Replacements in a nanobody against a Pseudomonas DUF4325 domain-containing protein

The nanobody covers a surface of this Pseudomonas protein where a mostly nonpolar loop and a serine-rich helix end lie beside a helix bearing tyrosines. All structures and binding outcomes described here come from computation, and none from measurement.

Target sequence: MSLITVSSQFSKMPCVRRRADGPKSGEEFREDYLLKELRGNDKVTVDLDGVLSLGSSFLDEAFGGLVREGYFTHEQLKQKLTIRFALQSYVDEAWNYIKIAKRK

Starting nanobody: QVQLVESGGGLVQAGDSLRLSCAASGRTFNIYAMAWFRQAPGKEREFVAAILRIGGSTYYADSVRGRFTISKDNAKNTVNLRMNSLKSEDTAIYYCAAGDAILLPTGRILIVVEYWGQGTQVTVSS

Predicted structure:
């Protein structure tokens, strides 16, 4: 079981999509943090509680990007990944990006 | 090369309903959150409503909640704003917008607008 606490371990304002767009991007989070934990653990929880803001582009790149880059399928992520936040609608938004993503 | 074209504005009486439509071109519809803003004479442009690209999550300014409904038609690449129970203070130029959504922990949303439409006038007479 792995826990990534985004607000303390990564960014309080995860809003940027790609590394080229700025620091603490969804691409950086996916490649340097999330992917490593998903490969090394059966279960990973990403806890978004404590962020001051949350970019839809960040969520799409971090989570939808797992499918688009071919790292995992939607079905695999349903079994491995938990996303936590106080507002369920934001958790649902992240899962919708995973659901609609298509492998490149 | 994104184009947003609003339609449906006009003159109506207080209490009436009106439906605005925004036609989006290119890839805008699948990439961005879509939103409506409005600007009354002498006032700053203000957020009205937004719909996120997936799942249909919707967000409204407090002043319009319960009266206005934003929706999408993915087949037509249009975003609609149905405005019920119109009031004179709803008089404004209404702008369609496309941009990135920033989700706040309060449940509020900010739209970092990348593309604006030219606007459509809504006038509500007493």
């Amino acid at each position: 079981m792995s826990l990534i606490t985004v607000s303390s371990q990564f960014s309080k304002m995860p809003c940027v999509r790609r590394r080229a767009d700025g620091p603490k991007s969804g691409e950086e989070f996916r490649e340097d943090y999330l992917l490593k934990e998903l490969r090394g653990n059966d279960k990973v929880t990403v806890d978004l509680d404590g962020v001051l803001s949350l970019g839809s582009s960040f969520l799409d790149e971090a989570f939808g990007g797992l499918v688009r880059e071919g790292y995992f399928t939607h079905e695999q992520l349903k079994q491995k990944l938990t996303i936590r936040f106080a507002l369920q609608s934001y958790v649902d938004e992240a899962w919708n990006y995973i659901k609609i993503a298509k492998r490149k | 090369q994104v184009q947003l074209v609003e339609s449906g504005g006009g003159l109506v009486q207080a209490g009436d309903s009106l439906r605005l439509s925004c036609a989006a071109s290119g890839r805008t519809f699948n990439i961005y959150a879509m939103a409506w803003f409005r600007q009354a004479p002498g006032k700053e442009r203000e957020f009205v409503a937004a719909i996120l690209r997936i799942g249909g999550s919707t967000y409204y300014a407090d002043s319009v909640r319960g009266r206005f409904t934003i929706s999408k038609d993915n087949a037509k690449n249009t975003v609609n704003l149905r405005m019920n129970s119109l009031k004179s203070e709803d008089t404004a130029i209404y702008y369609c917008a496309a941009g990135d959504a920033i989700l706040l922990p309060t449940g509020r949303i900010l739209i970092v607008v990348e593309y604006w439409g030219q606007g459509t006038q809504v006038t509500v007479s007493s």

Numbering is sequential along each chain, with no antibody scheme applied. The covered surface includes the target's loop residues C15, R17, V51 to G55, F85 and L87, and helical residues from S56 to D60 and from S89 to I100. Replacements are always in the binder. Each mutant is made from and compared with the working design, the best so far, which is initially the starting nanobody.

1. Q: What do G55S in CDR2 and L104P in CDR3 do? A: The pair is computed to be strongly unfavorable. Binder G55 only grazes target N96, while the backbone of binder L104 hydrogen-bonds to target Y90. The mutant cannot be placed reliably. Proline restricts the backbone and removes its NH, which may disturb that bond, though losing glycine's flexibility could also matter.

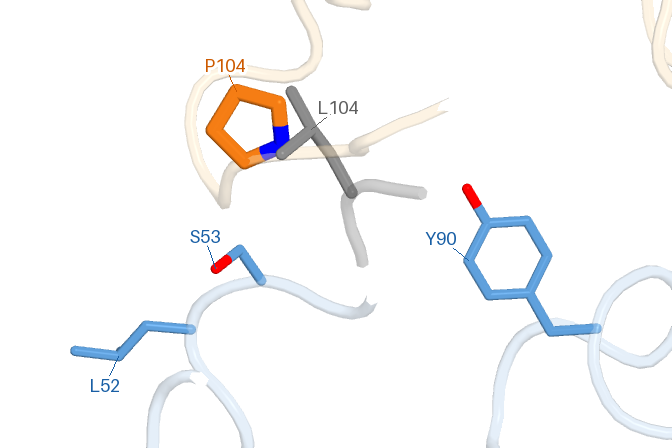
L104P near target L52, S53 and Y90, with the old side chain gray, the new one orange and target residues blue. The close-ups each come from a single predicted structure, whose polar contacts are dashed; some don't hold up in repeat predictions, and the text doesn't count them.

2. Q: How does the binder fare with L52F in CDR2 and I102V and L103Y in CDR3? A: Predicted affinity falls. Originally, binder L52 rests against target E93 and binder I102 against target C15. Binder L103 pairs its backbone with target L54 and lies against that residue and Y90. The mutant's position is uncertain, but the added rings may crowd sites that suit leucine.

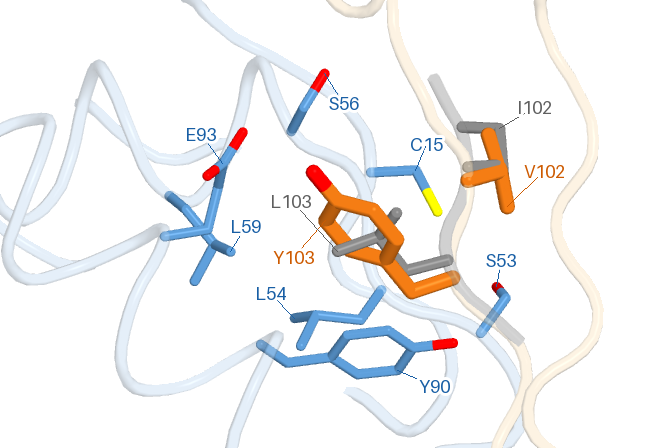
L103Y and I102V with target C15, L54, Y90 and E93.

3. Q: What follows from P105G and V112D, both in CDR3? A: The mutant is much less likely to bind, by the model, and has no dependable placement. Binder P105 sits against target L52, whereas binder V112 has no lasting contact. Glycine gives up proline's nonpolar ring and rigidity, a plausible cost, but aspartate could also unsettle the loop.

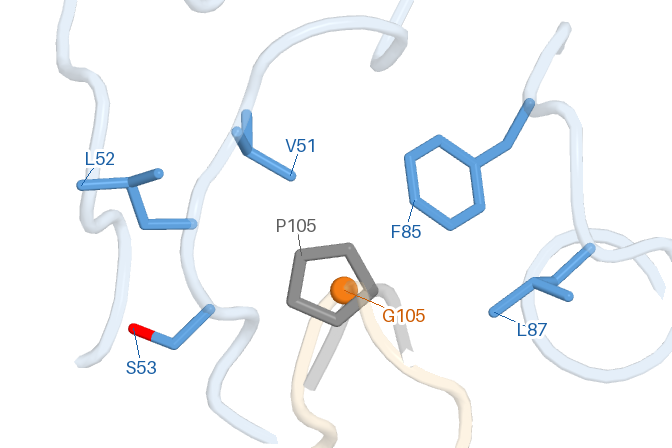
P105G with target V51, L52, F85 and L87.

4. Q: What if the neighbors exchange side chains, as I102L and L103I? A: The exchange is predicted to destabilize the complex greatly. The original pair touches target C15, L54 and Y90, and the mutant finds no convincing arrangement. These isomers are similarly hydrophobic but branch at different carbons, so shape probably matters here.

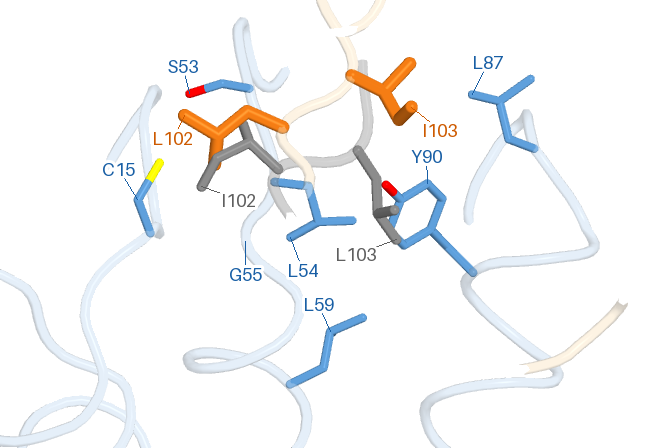
L103I and I102L with target C15, L54 and Y90.

5. Q: What is the effect of P105F with G107I in CDR3? A: This is expected to be a far weaker binder. Binder P105 meets target L52, and binder G107 just brushes target L87 and Y90. Larger hydrophobic groups might not fit, or might reshape the loop. With no trustworthy model of the complex, the cause stays open.

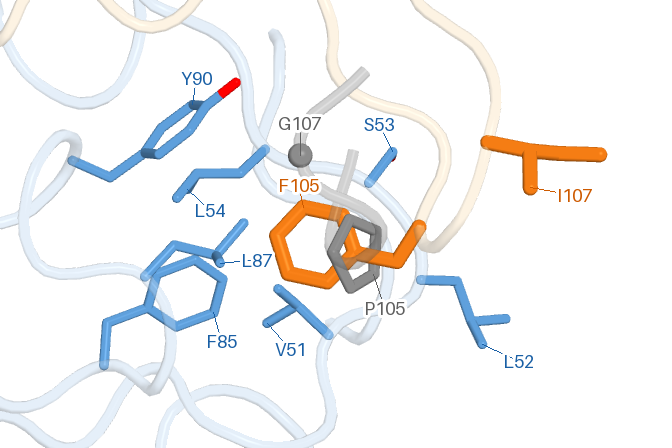
P105F and G107I with target L52, F85, L87 and Y90.

6. Q: How do L104R and R108M in CDR3 affect binding? A: Predicted affinity drops sharply, and the binder's position becomes unclear. Both original residues hydrogen-bond to target Y90 through their backbones. Those atoms remain, so the side chains may matter by holding the loop in shape.

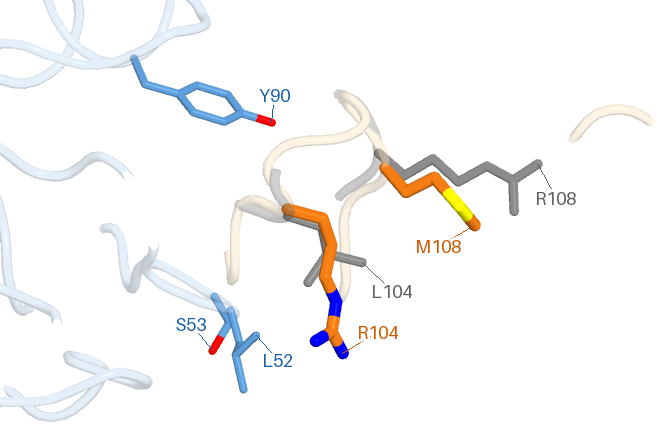
L104R and R108M with target L52, S53 and Y90.

7. Q: What happens with G55N, L104V and P105M together? A: They are computed to be highly unfavorable. Binder L104 and P105 normally engage target Y90 and L52, with binder G55 at the fringe, but the mutant has no well-defined fit. Both CDR3 positions stay nonpolar, which suggests that this alone is insufficient, unless the asparagine is responsible.

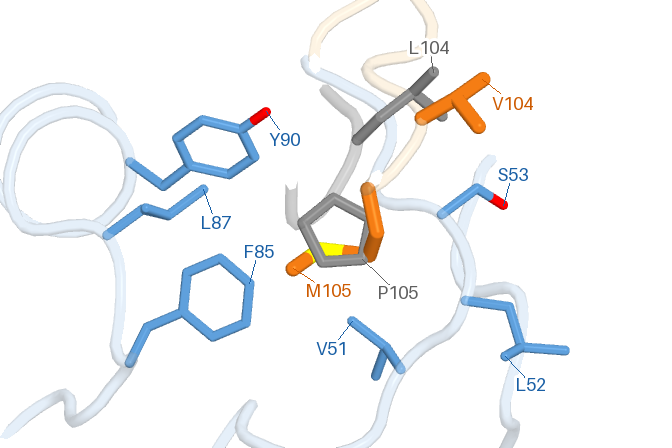
P105M and L104V with target L52, S53, F85 and Y90.

8. Q: What comes of I54F in CDR2 combined with L104R? A: By the model, the mutant is less likely to bind, and its placement is unresolved. Binder I54 nestles against target N96, Y97 and I100, where a rigid ring may be too bulky. L104R again alters a residue bonded to target Y90, so either replacement could contribute.

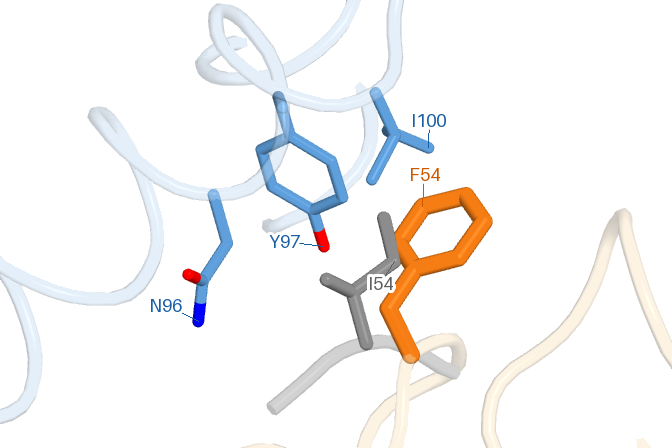
I54F with target N96, Y97 and I100.

9. Q: What do S57T in CDR2 and A101Y in CDR3 do? A: They are predicted to stabilize the complex greatly, and this mutant becomes the working design. Binder Y101 keeps alanine's backbone bonds to target S56 and adds side-chain contact with S56 and Y90. The hydrogen bond from binder position 57 moves from target E93 to S89. As the nanobody shifts, its L52 reaches target Y90, and its I54 leaves target Y97 for D92 and E93. Binder R53 loses a salt bridge to target D60 but escapes the like charge of target R17. Better packing and less repulsion may both help, and neither replacement can be credited alone.

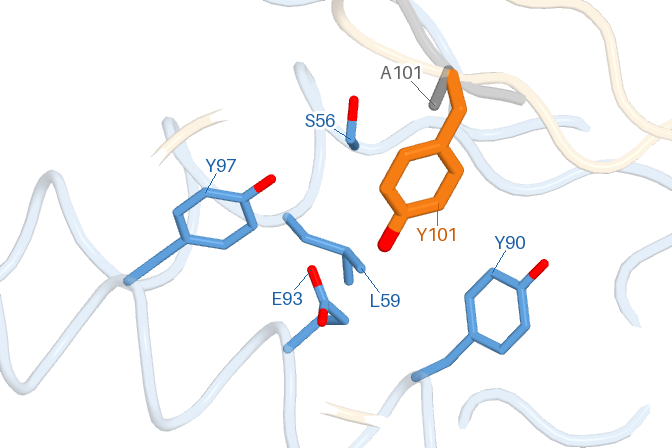
A101Y with target S56, Y90, E93 and Y97.

10. Q: How does the new working design respond to N30T in CDR1 and Y101T? A: Predicted affinity falls steeply, with no credible bound arrangement. Binder N30 only skims target N96 and I100, while binder Y101 is closely engaged with target S56 and Y90. Position 101 is thus the likelier cause, perhaps because a short polar side chain suits that spot poorly.

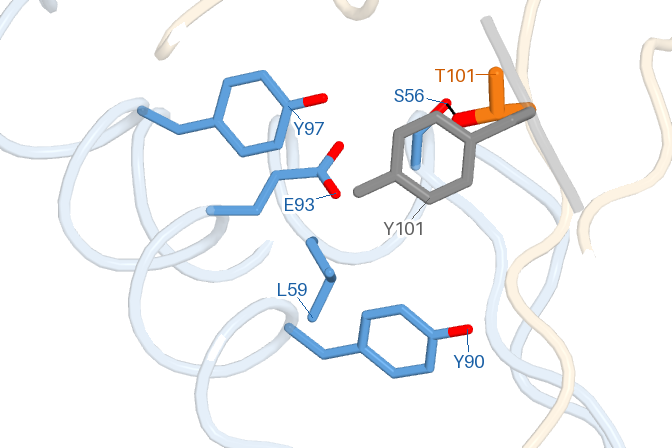
Y101T with target S56, Y90, E93 and Y97.

11. Q: What results from L52F with D100E in CDR3? A: The result is expected to be a weaker binder. The nanobody shifts, and its F52 lacks leucine's contacts with target Y90 and E93. Binder D100 has a salt bridge to target R17 and a hydrogen bond to target S57, but E100 has neither and merely grazes target Y90. Binder I54 also loses packing against target E93. These losses probably explain the decline.

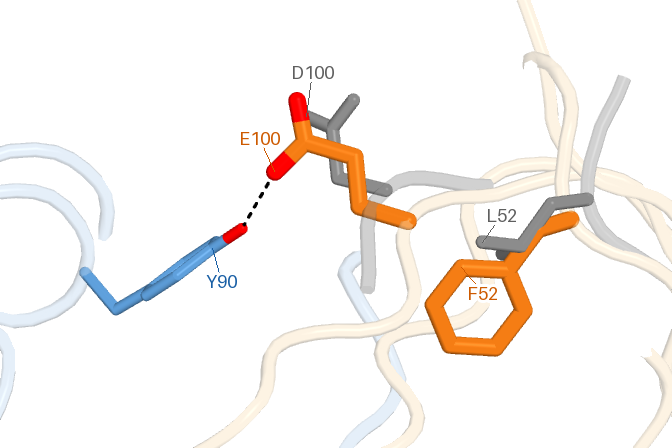
D100E and L52F with target Y90, the old binder overlaid on the new pose.

12. Q: What about Y59F in CDR2 with L104Q? A: The combination is computed to be very unfavorable. Without its hydroxyl, binder F59 loses a hydrogen bond to target Y90. Binder Q104, like leucine, makes only faint contact with target L52 and S53. The contacts hardly explain so large a change, though a polar residue at 104 may support the loop less well.

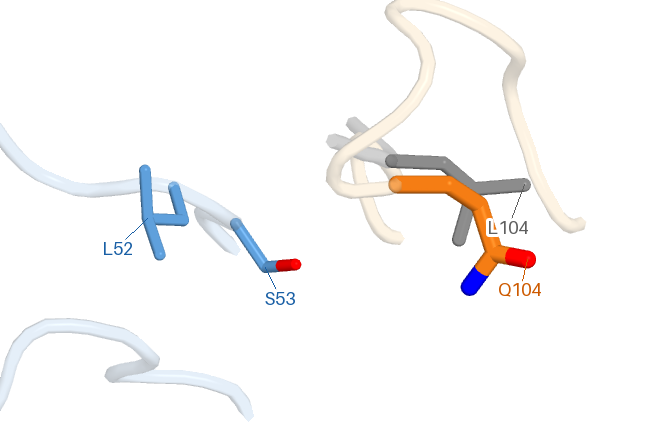
L104Q with target L52 and S53.

13. Q: How do D100E, L103F and P105L fare together? A: They are predicted to destabilize the complex. Binder E100 keeps the salt bridge to target R17 but no longer hydrogen-bonds to target S57. Binder F103 keeps its pairing with target L54 and reaches L87, but loses a backbone bond to target S53. Binder L105 gains backbone pairing with target L52. The new contacts apparently fail to offset the lost bonds or proline's rigidity.

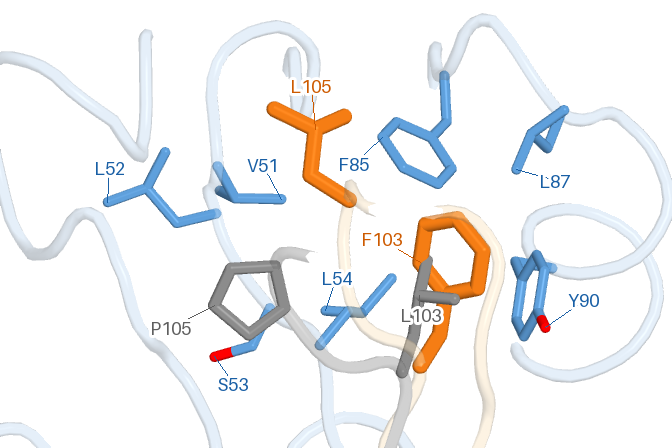
L103F and P105L with target L52, L54, F85, L87 and Y90.

14. Q: What changes with N30H and P105S? A: Predicted affinity falls. Binder H30 loses asparagine's marginal contact with the target. Binder S105 still touches target L52 and adds hydrogen bonds to its backbone, so the contacts do not account for the decline. A more flexible loop may cost more than those bonds repay.

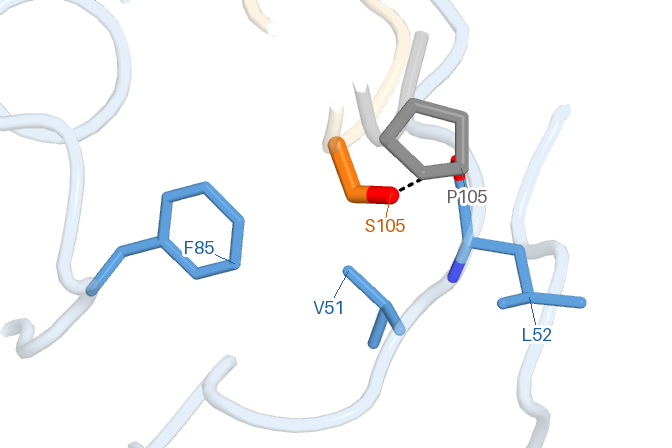
P105S with target V51, L52 and F85, the old binder overlaid on the new pose.

15. Q: What is the effect of L52A with I109Y in CDR3? A: Predicted affinity is essentially unchanged, and the working design stays. The nanobody sits differently, with its A52 lacking leucine's contacts to target Y90 and E93. Binder position 109 trades a light touch on target Y90 for one on target L52. The binder's L52 may be dispensable, although the altered placement clouds that reading.

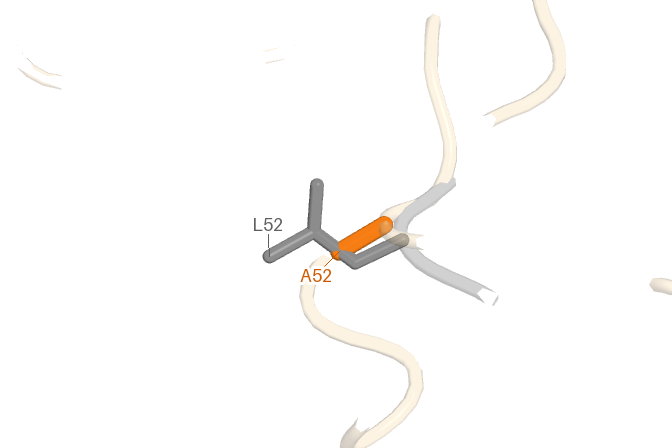
L52A with the old binder overlaid on the new pose, and no target residue near enough to draw.

16. Q: What do T57S and Y101S do? A: The mutant is far less likely to bind, by the model, and cannot be positioned with confidence. The replaced threonine bonds to target S89, and the tyrosine engages target S56 and Y90. This sequence differs from the start only by serine instead of alanine at 101, hinting again that a small polar group is unwelcome there.

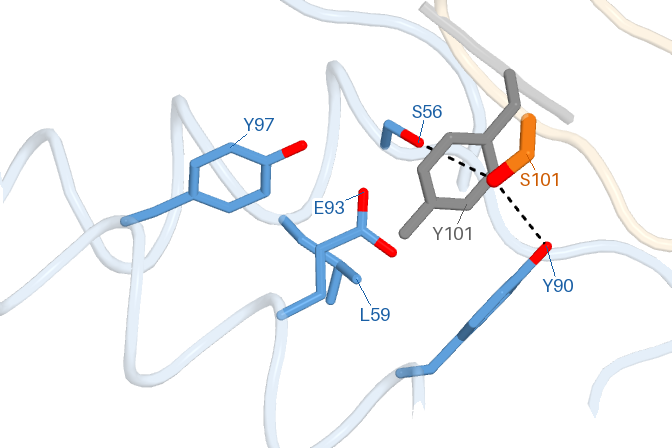
Y101S with target S56, Y90, E93 and Y97.

17. Q: What follows from R53M, I54V and Y59F, all in CDR2? A: This is expected to be a stronger binder, and it becomes the working design. Binder V54 lies against target N96, Y97 and I100, whereas isoleucine met D92, E93 and N96. Binder M53, replacing a barely engaged arginine, has no lasting contact, and neither does binder F59. The nanobody shifts, losing the contacts of its L52 and Y101 with target Y90 and of its T57 with target S89. However, binder Y32 now touches target S56 and hydrogen-bonds to R17 and D60. Those bonds and valine's more hydrophobic surroundings may explain the gain. Y59F's presence here also points toward L104Q as the problem in mutant 12.

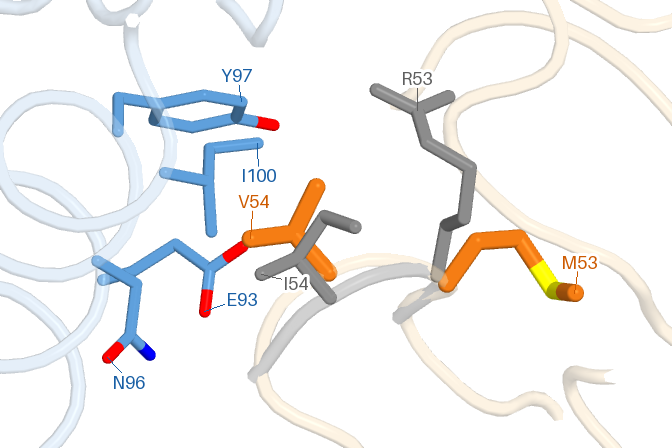
I54V and R53M with target E93, N96, Y97 and I100, the old binder overlaid on the new pose.

18. Q: How does the binder fare with L103P and G107V? A: The pair is predicted to destabilize the complex severely. The nanobody sits differently, and neither new residue holds a contact. Binder L103 pairs with the backbone of target L54 and leans against target Y90. Proline has no NH to offer such pairing, a likely cause, though valine in place of the lightly engaged G107 may contribute.

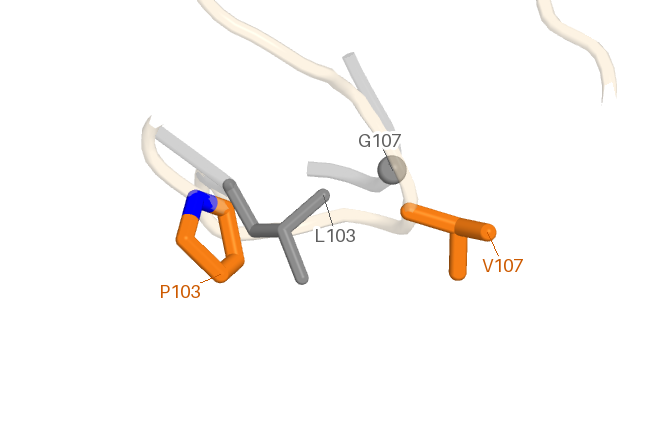
L103P and G107V with the old binder overlaid on the new pose, and no target residue near enough to draw.

19. Q: What happens with Y101A and G107R? A: Predicted affinity rises, and the mutant becomes the working design. Binder A101 keeps backbone pairing with target S56 but gives up tyrosine's hydrogen bonds to target E93 and Y97. Binder R107 lies against target L87, presumably using its long hydrocarbon stem. Binder N30 gains a hydrogen bond to target R17, and binder Y32 and F59 reach target S57 and Y90, respectively, while binder I102 leaves target S53. Tyrosine at 101 is evidently not essential in this setting, but the replacements' separate effects are unknown.

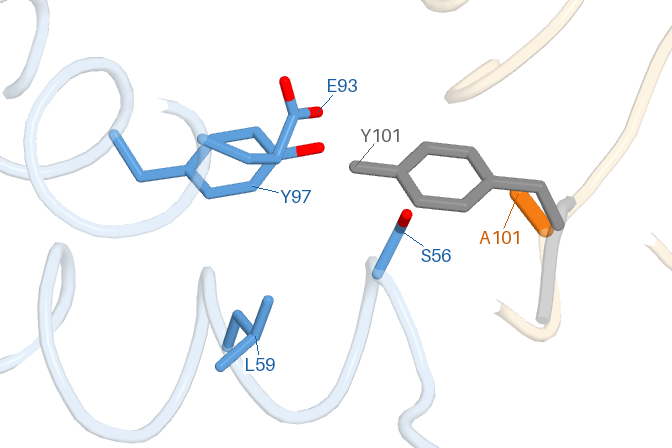
Y101A with target S56, L59, E93 and Y97.

The best design overall is mutant 19, which carries R53M, I54V, S57T, Y59F and G107R, with position 101 back at alanine. It is expected to be a far stronger binder than the start, and its interface is modelled with confidence.

Final nanobody: QVQLVESGGGLVQAGDSLRLSCAASGRTFNIYAMAWFRQAPGKEREFVAAILMVGGTTFYADSVRGRFTISKDNAKNTVNLRMNSLKSEDTAIYYCAAGDAILLPTRRILIVVEYWGQGTQVTVSS

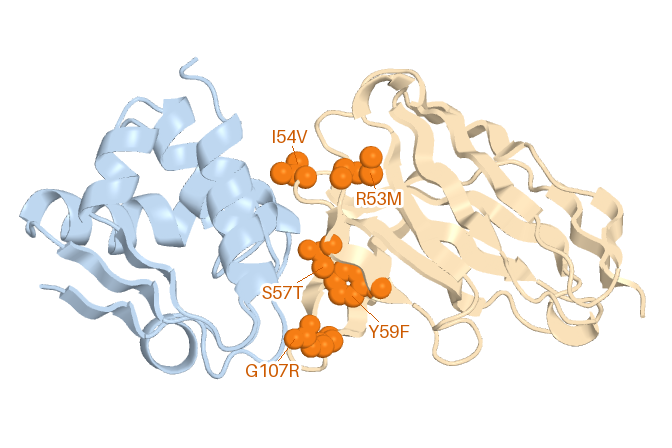
The whole final complex, with the target pale blue, the binder pale orange and side chains that differ from the start as orange spheres.

What does this target want from a binder? The predictions favor a CDR3 whose backbone pairs with target S56 and L54 through binder positions 101 and 103. They favor the original nonpolar run of binder I102, L103, L104 and P105, which covers target C15, Y90, S53, L52 and F85. Position 101 accepts alanine or tyrosine, and a long arginine at 107 can reach target L87.

Around this core, the predictions favor a compact hydrophobic side chain at binder 54 against target N96, Y97 and I100, and an aromatic one at binder 59 beside target Y90. Polar partners complete the interface: binder N30 for target R17, binder Y32 for target R17 and D60, and the short acidic binder D100 for target S57.

The predictions argue against changing binder 102 to 105, especially with proline at 103. They also disfavor serine or threonine at 101, glutamate at 100, phenylalanine at 52 or 54, and valine or isoleucine at 107. Because every mutant combines replacements, these preferences are inferences from patterns across mutants.